The target is a Knr4/Smi1-like domain-containing protein.

Target sequence: MTDMFLEKFRALVPKYLEDEWQEEDGLTPDELDDALADHSFTIPLVLREFYLAIGGCEDLMEAYHYFWDPEELEVDDEGFLMFLEDEDEQFTWGFRTADLSIPDPIVWRRNNARGQWKSEEGTFSEFVFDMFEWAFNDED

Starting nanobody (VHH), numbered sequentially along the chain: EVQLVESGGGLVQAGGSLRLSCAASGSIRRIRIMGWYRQAPGKQRVVVASITYRGKAKYSNSVKGRFTISRDNAKNTVYLQMNSLKPEDTAVYYCWLRPSYRTEYWGQGTQVTVSS

Predicted structure:
């Protein structure tokens, strides 16, 4: 596999946390494979590289919204693999299961009270970079 | 700093029940995984059950069907309901909390003794 996303995700550490990236900021392949072992699905390349890059970095994984740990990943009743939620559990983000073979799929958001999934109109990598930019430069 | 308060251990007859609890307090935002390990005399510490923030539980095969793990996220408390206890369940039971992948906390342990 190429490392199409790994270096870009690692760069989030020095960009937002004023520290060099360290190995403990990411998950090892063995840790990730063990965490995923009981799932019946395979995660997209971009999400795998996201966990390898910063999945051990709580300051980013919980900076704004809460990224789910790999063992917490779950498919809902409507065929979405859920990976992120906001602090108040009003929204959940996920991938359509039909899109899991795409290396960098479009992200969808569910309004949990209404039960409707709507496209964020961006890929996971685009969504994540935009989200962190908002999280660390939000002036609201 | 995180502080753990374990309770619920003790001596029980085979076939009986006990409920363990472990409450976490201190400077933590939320706890991704909570669980219980146990260590029988002369044995390695092994996982008994774990539960994610969203409530996804896992059990070792030796306790599946007899033990139930649950958590109360508002109180940062994890519970282990132990039914149909056997002498083989005799061990020190350790609360285990993982707020993140690189941070974990252990309780001091509580003795569970199941008499035949």
């Amino acid at each position: 596999m190429t490392d199409m996303f790994l270096e870009k995700f690692r760069a989030l550490v020095p960009k937002y946390l004023e520290d060099e990236w360290q190995e403990e900021d990411g998950l090892t392949p063995d840790e990730l494979d063990d965490a995923l072992a009981d799932h019946s699905f395979t995660i997209p390349l971009v999400l795998r590289e996201f966990y390898l890059a910063i999945g051990g970095c709580e300051d980013l994984m919980e900076a704004y919204h809460y990224f789910w740990d790999p063992e917490e990943l779950e498919v809902d009743d409507e065929g979405f693999l859920m990976f992120l939620e906001d602090e108040d559990e009003q929204f959940t983000w996920g991938f359509r299961t039909a899109d899991l073979s795409i290396p960098d799929p479009i992200v969808w958001r569910r309004n949990n009270a209404r039960g409707q999934w709507k496209s964020e109109e961006g890929t996971f990598s685009e969504f994540v970079f935009d989200m962190f930019e908002w999280a660390f430069n939000d002036e609201d | 700093e995180v502080q753990l308060v374990e309770s619920g251990g003790g001596l029980v007859q085979a076939g009986g029940s006990l409920r363990l609890s472990c409450a976490a307090s201190g400077s933590i935002r939320r706890i991704r995984i909570m669980g219980w390990y146990r260590q029988a005399p002369g044995k390695q510490r092994v996982v008994v059950a774990s539960i994610t923030y969203r409530g996804k539980a896992k059990y070792s095969n030796s306790v599946k069907g007899r033990f139930t793990i649950s958590r109360d996220n508002a109180k940062n408390t994890v519970y282990l309901q132990m039914n149909s206890l056997k002498p083989e369940d005799t061990a020190v039971y350790y609360c285990w909390l993982r707020p993140s992948y690189r941070t974990e906390y252990w309780g001091q342990g509580t003795q569970v003794t199941v008499s035949s």

All structures here are predicted, and every binding outcome is computed from their interfaces rather than measured.

## Trial 1: R29->Y/S100->Y

In the starting binder, R29 in CDR1 has no stable target contact, while S100 in CDR3 rests against target E58. The double replacement comes out behind in the prediction and is dropped. No reliable binding pose emerges. Tyrosine may be too bulky beside E58, but the two changes cannot be separated.

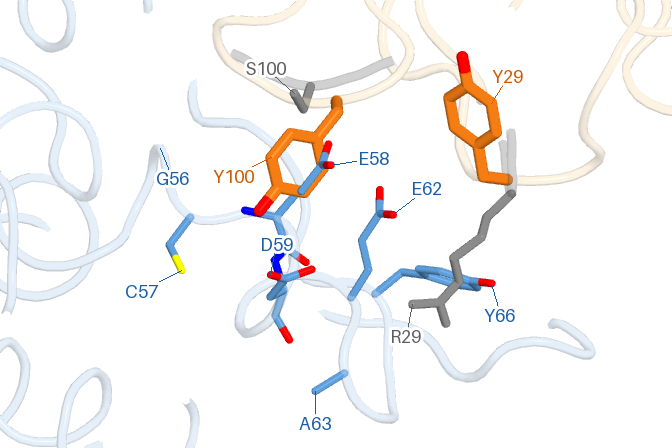
R29->Y/S100->Y, overlaid on the earlier pose near target E58, E62 and Y66, with old side chains gray, new ones orange and target residues blue. The close-ups each come from a single predicted structure, whose polar contacts are dashed; the text goes by what most predictions agree on, which may be fewer bonds.

## Trial 2: R29->K

Binder R29, still without a lasting partner, becomes lysine. This is predicted to be neutral, and the starting design stays. K29 only grazes target E62, so exchanging one loosely engaged positive side chain for another probably matters little.

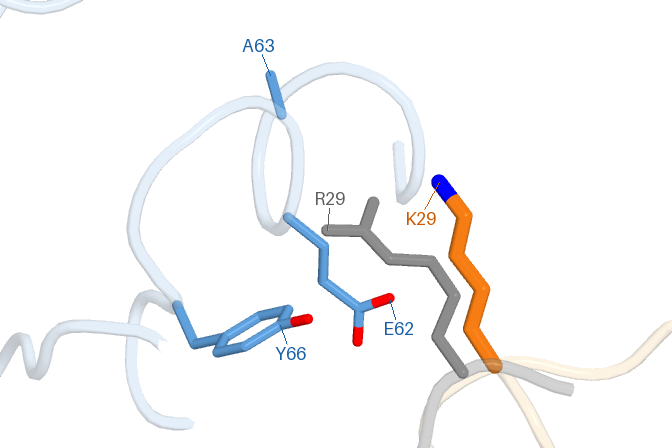
R29->K beside target E62, A63 and Y66.

## Trial 3: R32->K

Binder R32 in CDR1 lies against target D69 and forms a salt bridge with it. The lysine variant is predicted to bind better and becomes the best design so far. K32 keeps both interactions and adds a salt bridge to target E62. Pairing with both carboxylates plausibly explains the gain in this setting.

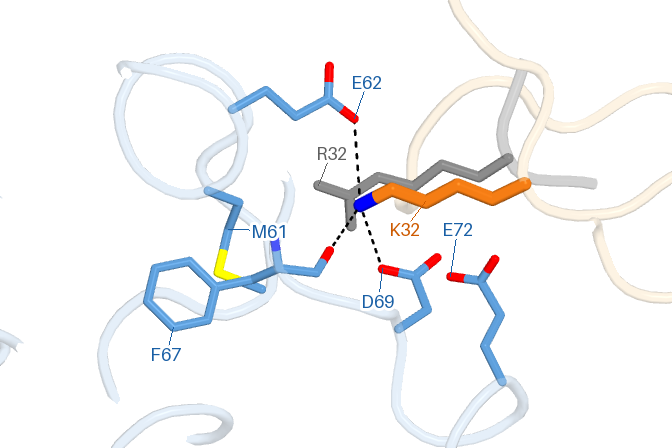
R32->K among target E62, F67, D69 and E72.

## Trial 4: Y53->R

Binder Y53 in CDR2 hydrogen-bonds to target E89. Arginine here is far inferior by the score and is not kept. The complex can no longer be modelled with confidence. Although a positive charge might seem suited to these acidic surroundings, the site may depend on tyrosine's rigid ring and the placement of its hydroxyl.

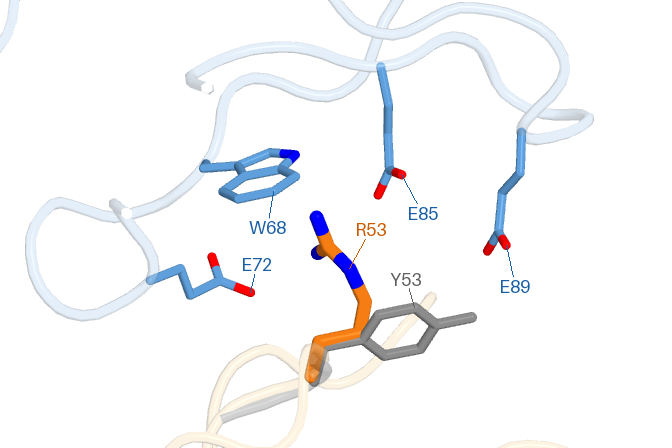
Y53->R, overlaid on the earlier pose near target W68, E72, E85 and E89.

## Trial 5: R54->H

Binder R54 in CDR2 sits against target W68 and forms a salt bridge with target E85. Histidine is predicted to be strongly beneficial and is carried forward. H54 retains the W68 contact and hydrogen-bonds to E85, while binder Y53 now also leans on target E89. A compact polar ring probably fits between the tryptophan and the carboxylate better than a long, flexible arginine.

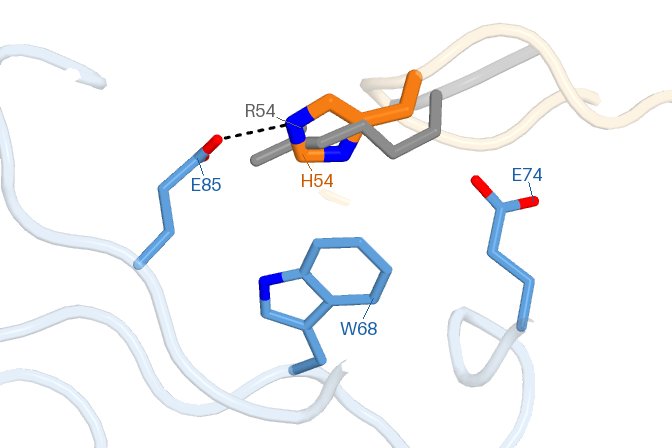
R54->H with target W68, E74 and E85.

## Trial 6: R102->N

Binder R102 in CDR3 hydrogen-bonds to the backbone of target E24 and G26, forms a salt bridge with E31 and touches G56. The replacement is expected to hurt and is discarded. N102 bonds to the target backbone at E24 and G56, but the G26 bond and E31 salt bridge disappear. Asparagine apparently lacks the reach and charge to serve backbone and carboxylate together.

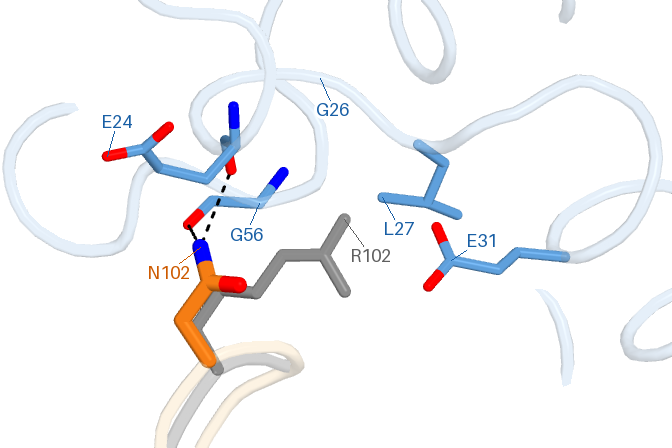
R102->N near target E24, G26, E31 and G56.

## Trial 7: T52->H/H54->V

In the binder's CDR2, T52 rests on target E72, and H54 contacts target W68 and E85. This variant comes out far behind in the prediction, leaving the best design so far unchanged. Its placement on the target is uncertain. Valine cannot offer a side-chain hydrogen bond to E85, and histidine may crowd E72, so either change could be responsible.

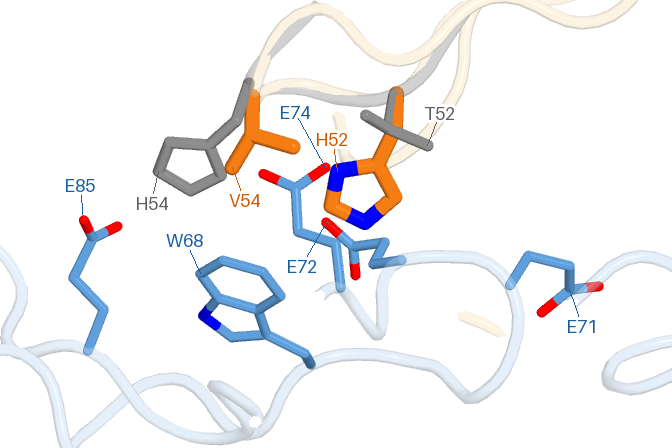
T52->H/H54->V, overlaid on the earlier pose near target W68, E72 and E85.

## Trial 8: I33->F

Binder I33 in CDR1 lies against target E71. With phenylalanine, the design is predicted to bind worse, so isoleucine stays. F33 touches both E71 and E72 of the target, and binder R30 gains contact with target E85. These additions do not explain the decline, though a large nonpolar ring may sit poorly among carboxylates.

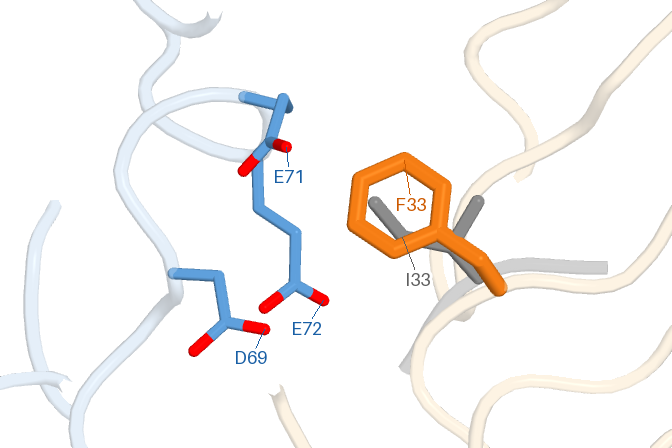
I33->F beside target D69, E71 and E72.

## Trial 9: K32->Y

Binder K32 now forms salt bridges with target E62 and D69, touches E72 and hydrogen-bonds to the F67 backbone. Tyrosine is predicted to be severely deleterious and is rejected. The variant has no dependable pose, probably because a bulky neutral ring cannot replace a positive charge within this acidic cluster.

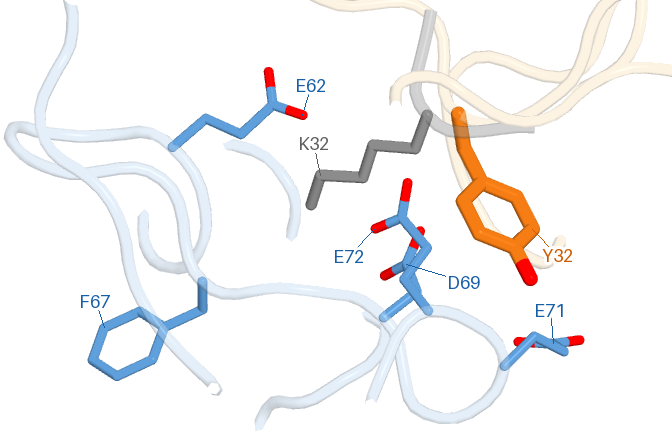
K32->Y among target E62, F67, D69 and E72.

## Trial 10: K58->F/Y101->H

Binder K58 in CDR2 forms a salt bridge with target D38. Binder Y101 in CDR3 lies across target L27, E31, D69, P70 and E71, hydrogen-bonding to the last. The pair is far inferior by the score and is set aside. F58 touches D38 without pairing charges, and H101 retains only L27. Both losses could contribute, in unknown proportions.

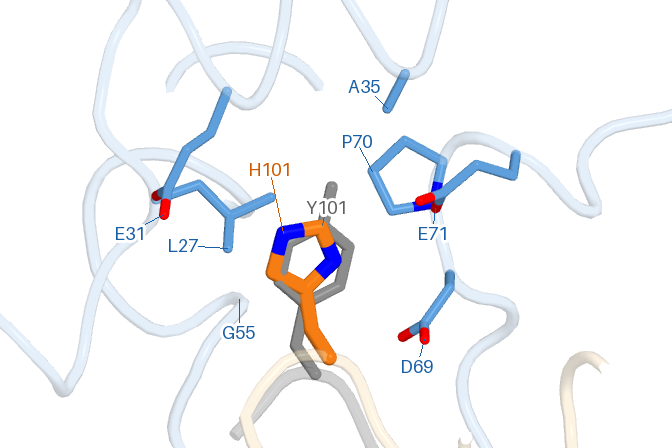
Y101->H near target L27, E31, D69, P70 and E71.

## Trial 11: S100->P/R102->A

Binder S100 touches and hydrogen-bonds to target E58, while binder R102 engages target E24, G26, E31 and G56. Together the replacements are expected to hurt badly, and neither is kept. The model finds no convincing binding arrangement. Alanine removes arginine's polar interactions, and proline removes a hydroxyl and may distort CDR3, but their separate effects are unresolved.

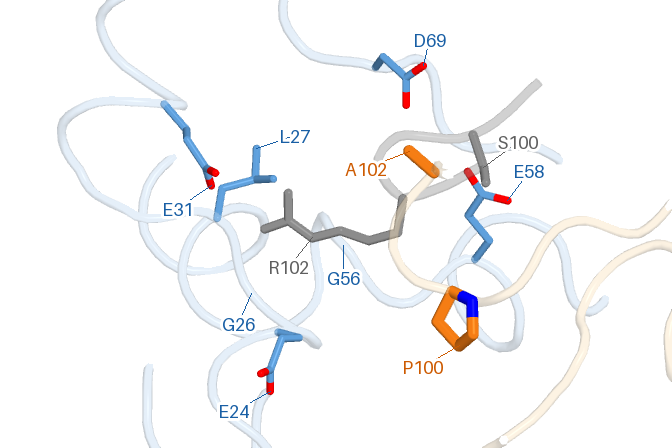
S100->P/R102->A near target E24, G26, E31 and E58.

## Trial 12: S100->N

Binder S100, the hydrogen-bonding partner of target E58, is now replaced alone. The variant comes out about level in the prediction, and serine is retained. N100 makes the same interactions with E58, and binder R29 gains a hydrogen bond to the backbone of target E62. Either small polar side chain seems adequate here.

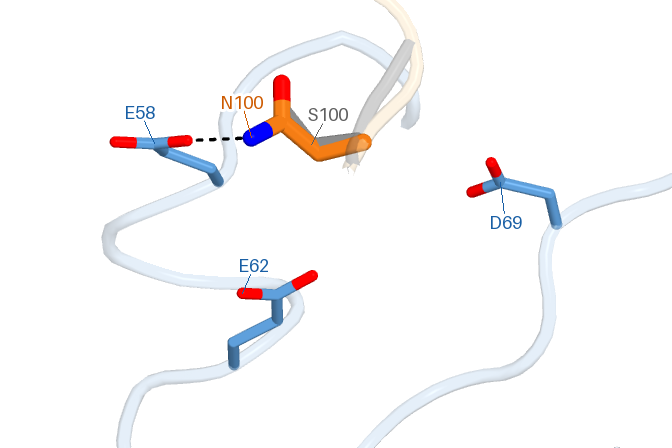
S100->N with target E58, E62 and D69.

## Trial 13: Y101->I

Binder Y101 covers the target patch of L27, E31 and D69 to E71, with a hydrogen bond to E71. The isoleucine variant is predicted to bind worse and is dropped. I101 reaches only L27. Binder K32 also loses its close packing with target E62 and its bond to the F67 backbone, and binder R98 loses its salt bridge to target D69. Tyrosine's broad ring may therefore help seat neighbouring residues too.

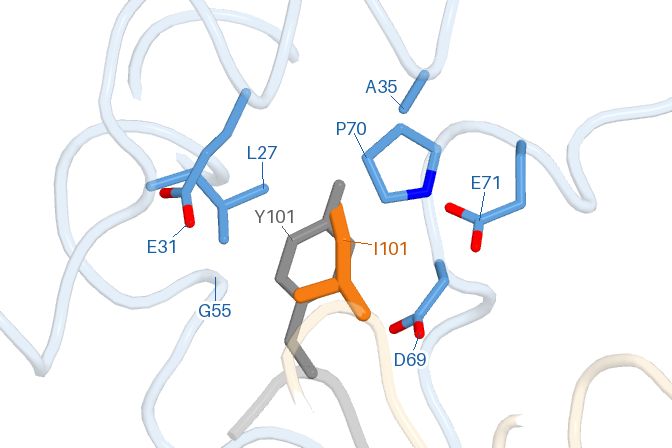
Y101->I near target L27, E31, P70 and E71.

## Trial 14: R29->K/K56->T

In the best design so far, binder R29 forms salt bridges with target E58 and E62. Binder K56 in CDR2 hydrogen-bonds to target H39 and to the backbone of E71 and L73. The combination comes out ahead in the prediction, and both replacements are carried forward. K29 only brushes target E58, E62 and Y66, while T56 hydrogen-bonds to target E74. That new bond may help, but the contacts do not clearly explain the gain. R29->K was tested alone only in a different background, so neither change can take the credit.

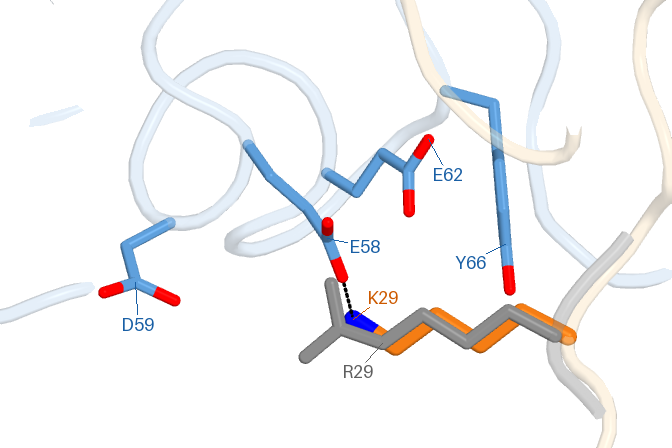
R29->K beside target E58, E62 and Y66.

## Trial 15: T56->S/R98->W

Binder T56 hydrogen-bonds to target E74, and binder R98 in CDR3 forms salt bridges with target D69 and E71. The variant is predicted to bind much worse and is not adopted. S56 preserves the E74 bond, whereas W98 merely lies against E71. Binder Y101 regains contact and a hydrogen bond with that glutamate. The lost salt bridges are the likelier cause, although neither replacement is tested alone.

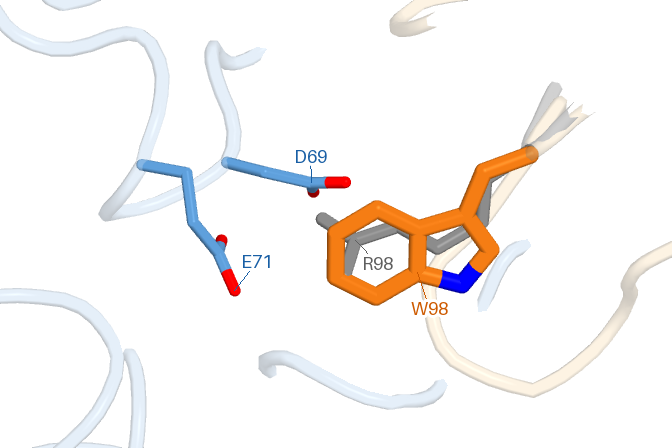
R98->W beside target D69 and E71.

## Trial 16: K32->R

Binder K32, which engages target E62, F67, D69 and E72, reverts to arginine. The change is predicted to be neutral, so lysine stays. R32 keeps those interactions, adding a salt bridge to target E72 and a hydrogen bond to the M61 backbone. Arginine now reaches E62 as well, which suggests that lysine's earlier advantage depended on the surrounding design.

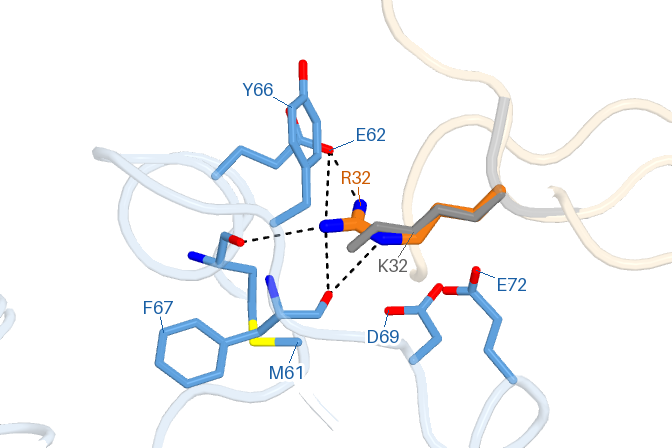
K32->R among target M61, E62, F67, D69 and E72.

## Trial 17: T52->S

Binder T52 rests against target E72. Serine is inferior by the score, and threonine is retained. S52 hardly reaches E72, and binder Y101 loses contact with target E31. Threonine's methyl group probably fills a small space and helps hold the binder in position.

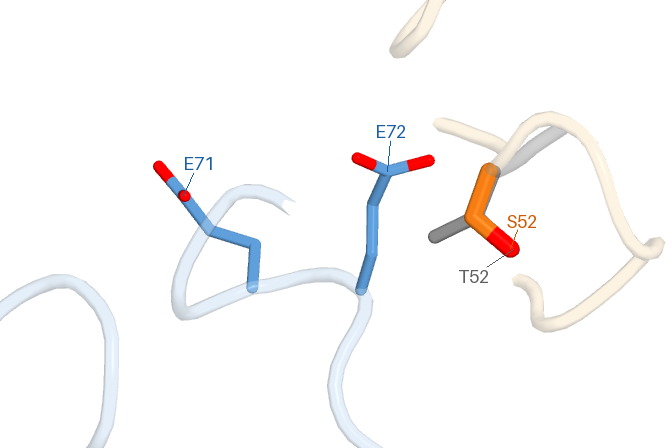
T52->S beside target E71 and E72.

## The resulting design

The overall best design, from trial 14, carries R29->K/R32->K/R54->H/K56->T. It is predicted to bind far better than the starting nanobody, and its interface is modelled with confidence.

Final sequence: EVQLVESGGGLVQAGGSLRLSCAASGSIKRIKIMGWYRQAPGKQRVVVASITYHGTAKYSNSVKGRFTISRDNAKNTVYLQMNSLKPEDTAVYYCWLRPSYRTEYWGQGTQVTVSS

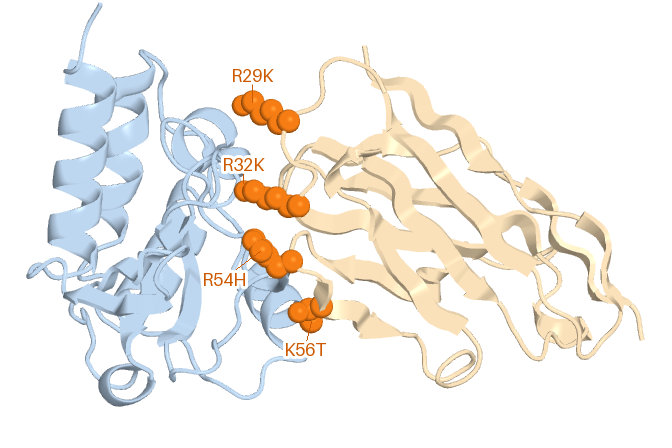
The whole final complex, with the target pale blue, the binder pale orange and side chains that differ from the start shown as orange spheres.

## What the predictions favor

On this acidic surface, the predictions favor positive charge at particular binder positions: lysine or arginine at 32 for target E62 and D69, and arginine at 102 for target E31 and the nearby backbone. Binder R98 and K58 also appear worth keeping for their salt bridges to target D69/E71 and D38, though each is replaced only alongside another residue. Binder R30, never varied, pairs with target E85 and E89.

Elsewhere, shape and hydrogen bonding seem to matter more. The favored binder residues are histidine at 54 against target W68 and E85, tyrosine at 53 by target E89, and tyrosine at 101 across target L27, E31 and D69. Threonine at 52 and isoleucine at 33 suit target E72 and E71, respectively. Serine or asparagine at 100 serves target E58, and threonine at 56, adopted with K29, bonds to target E74.

The predictions argue against exchanging charge-paired residues for neutral aromatics, shrinking binder T52, Y101 or R102, and enlarging I33. They also discourage adding arginine simply because the target is acidic, since ring side chains come out well ahead of it at both 53 and 54.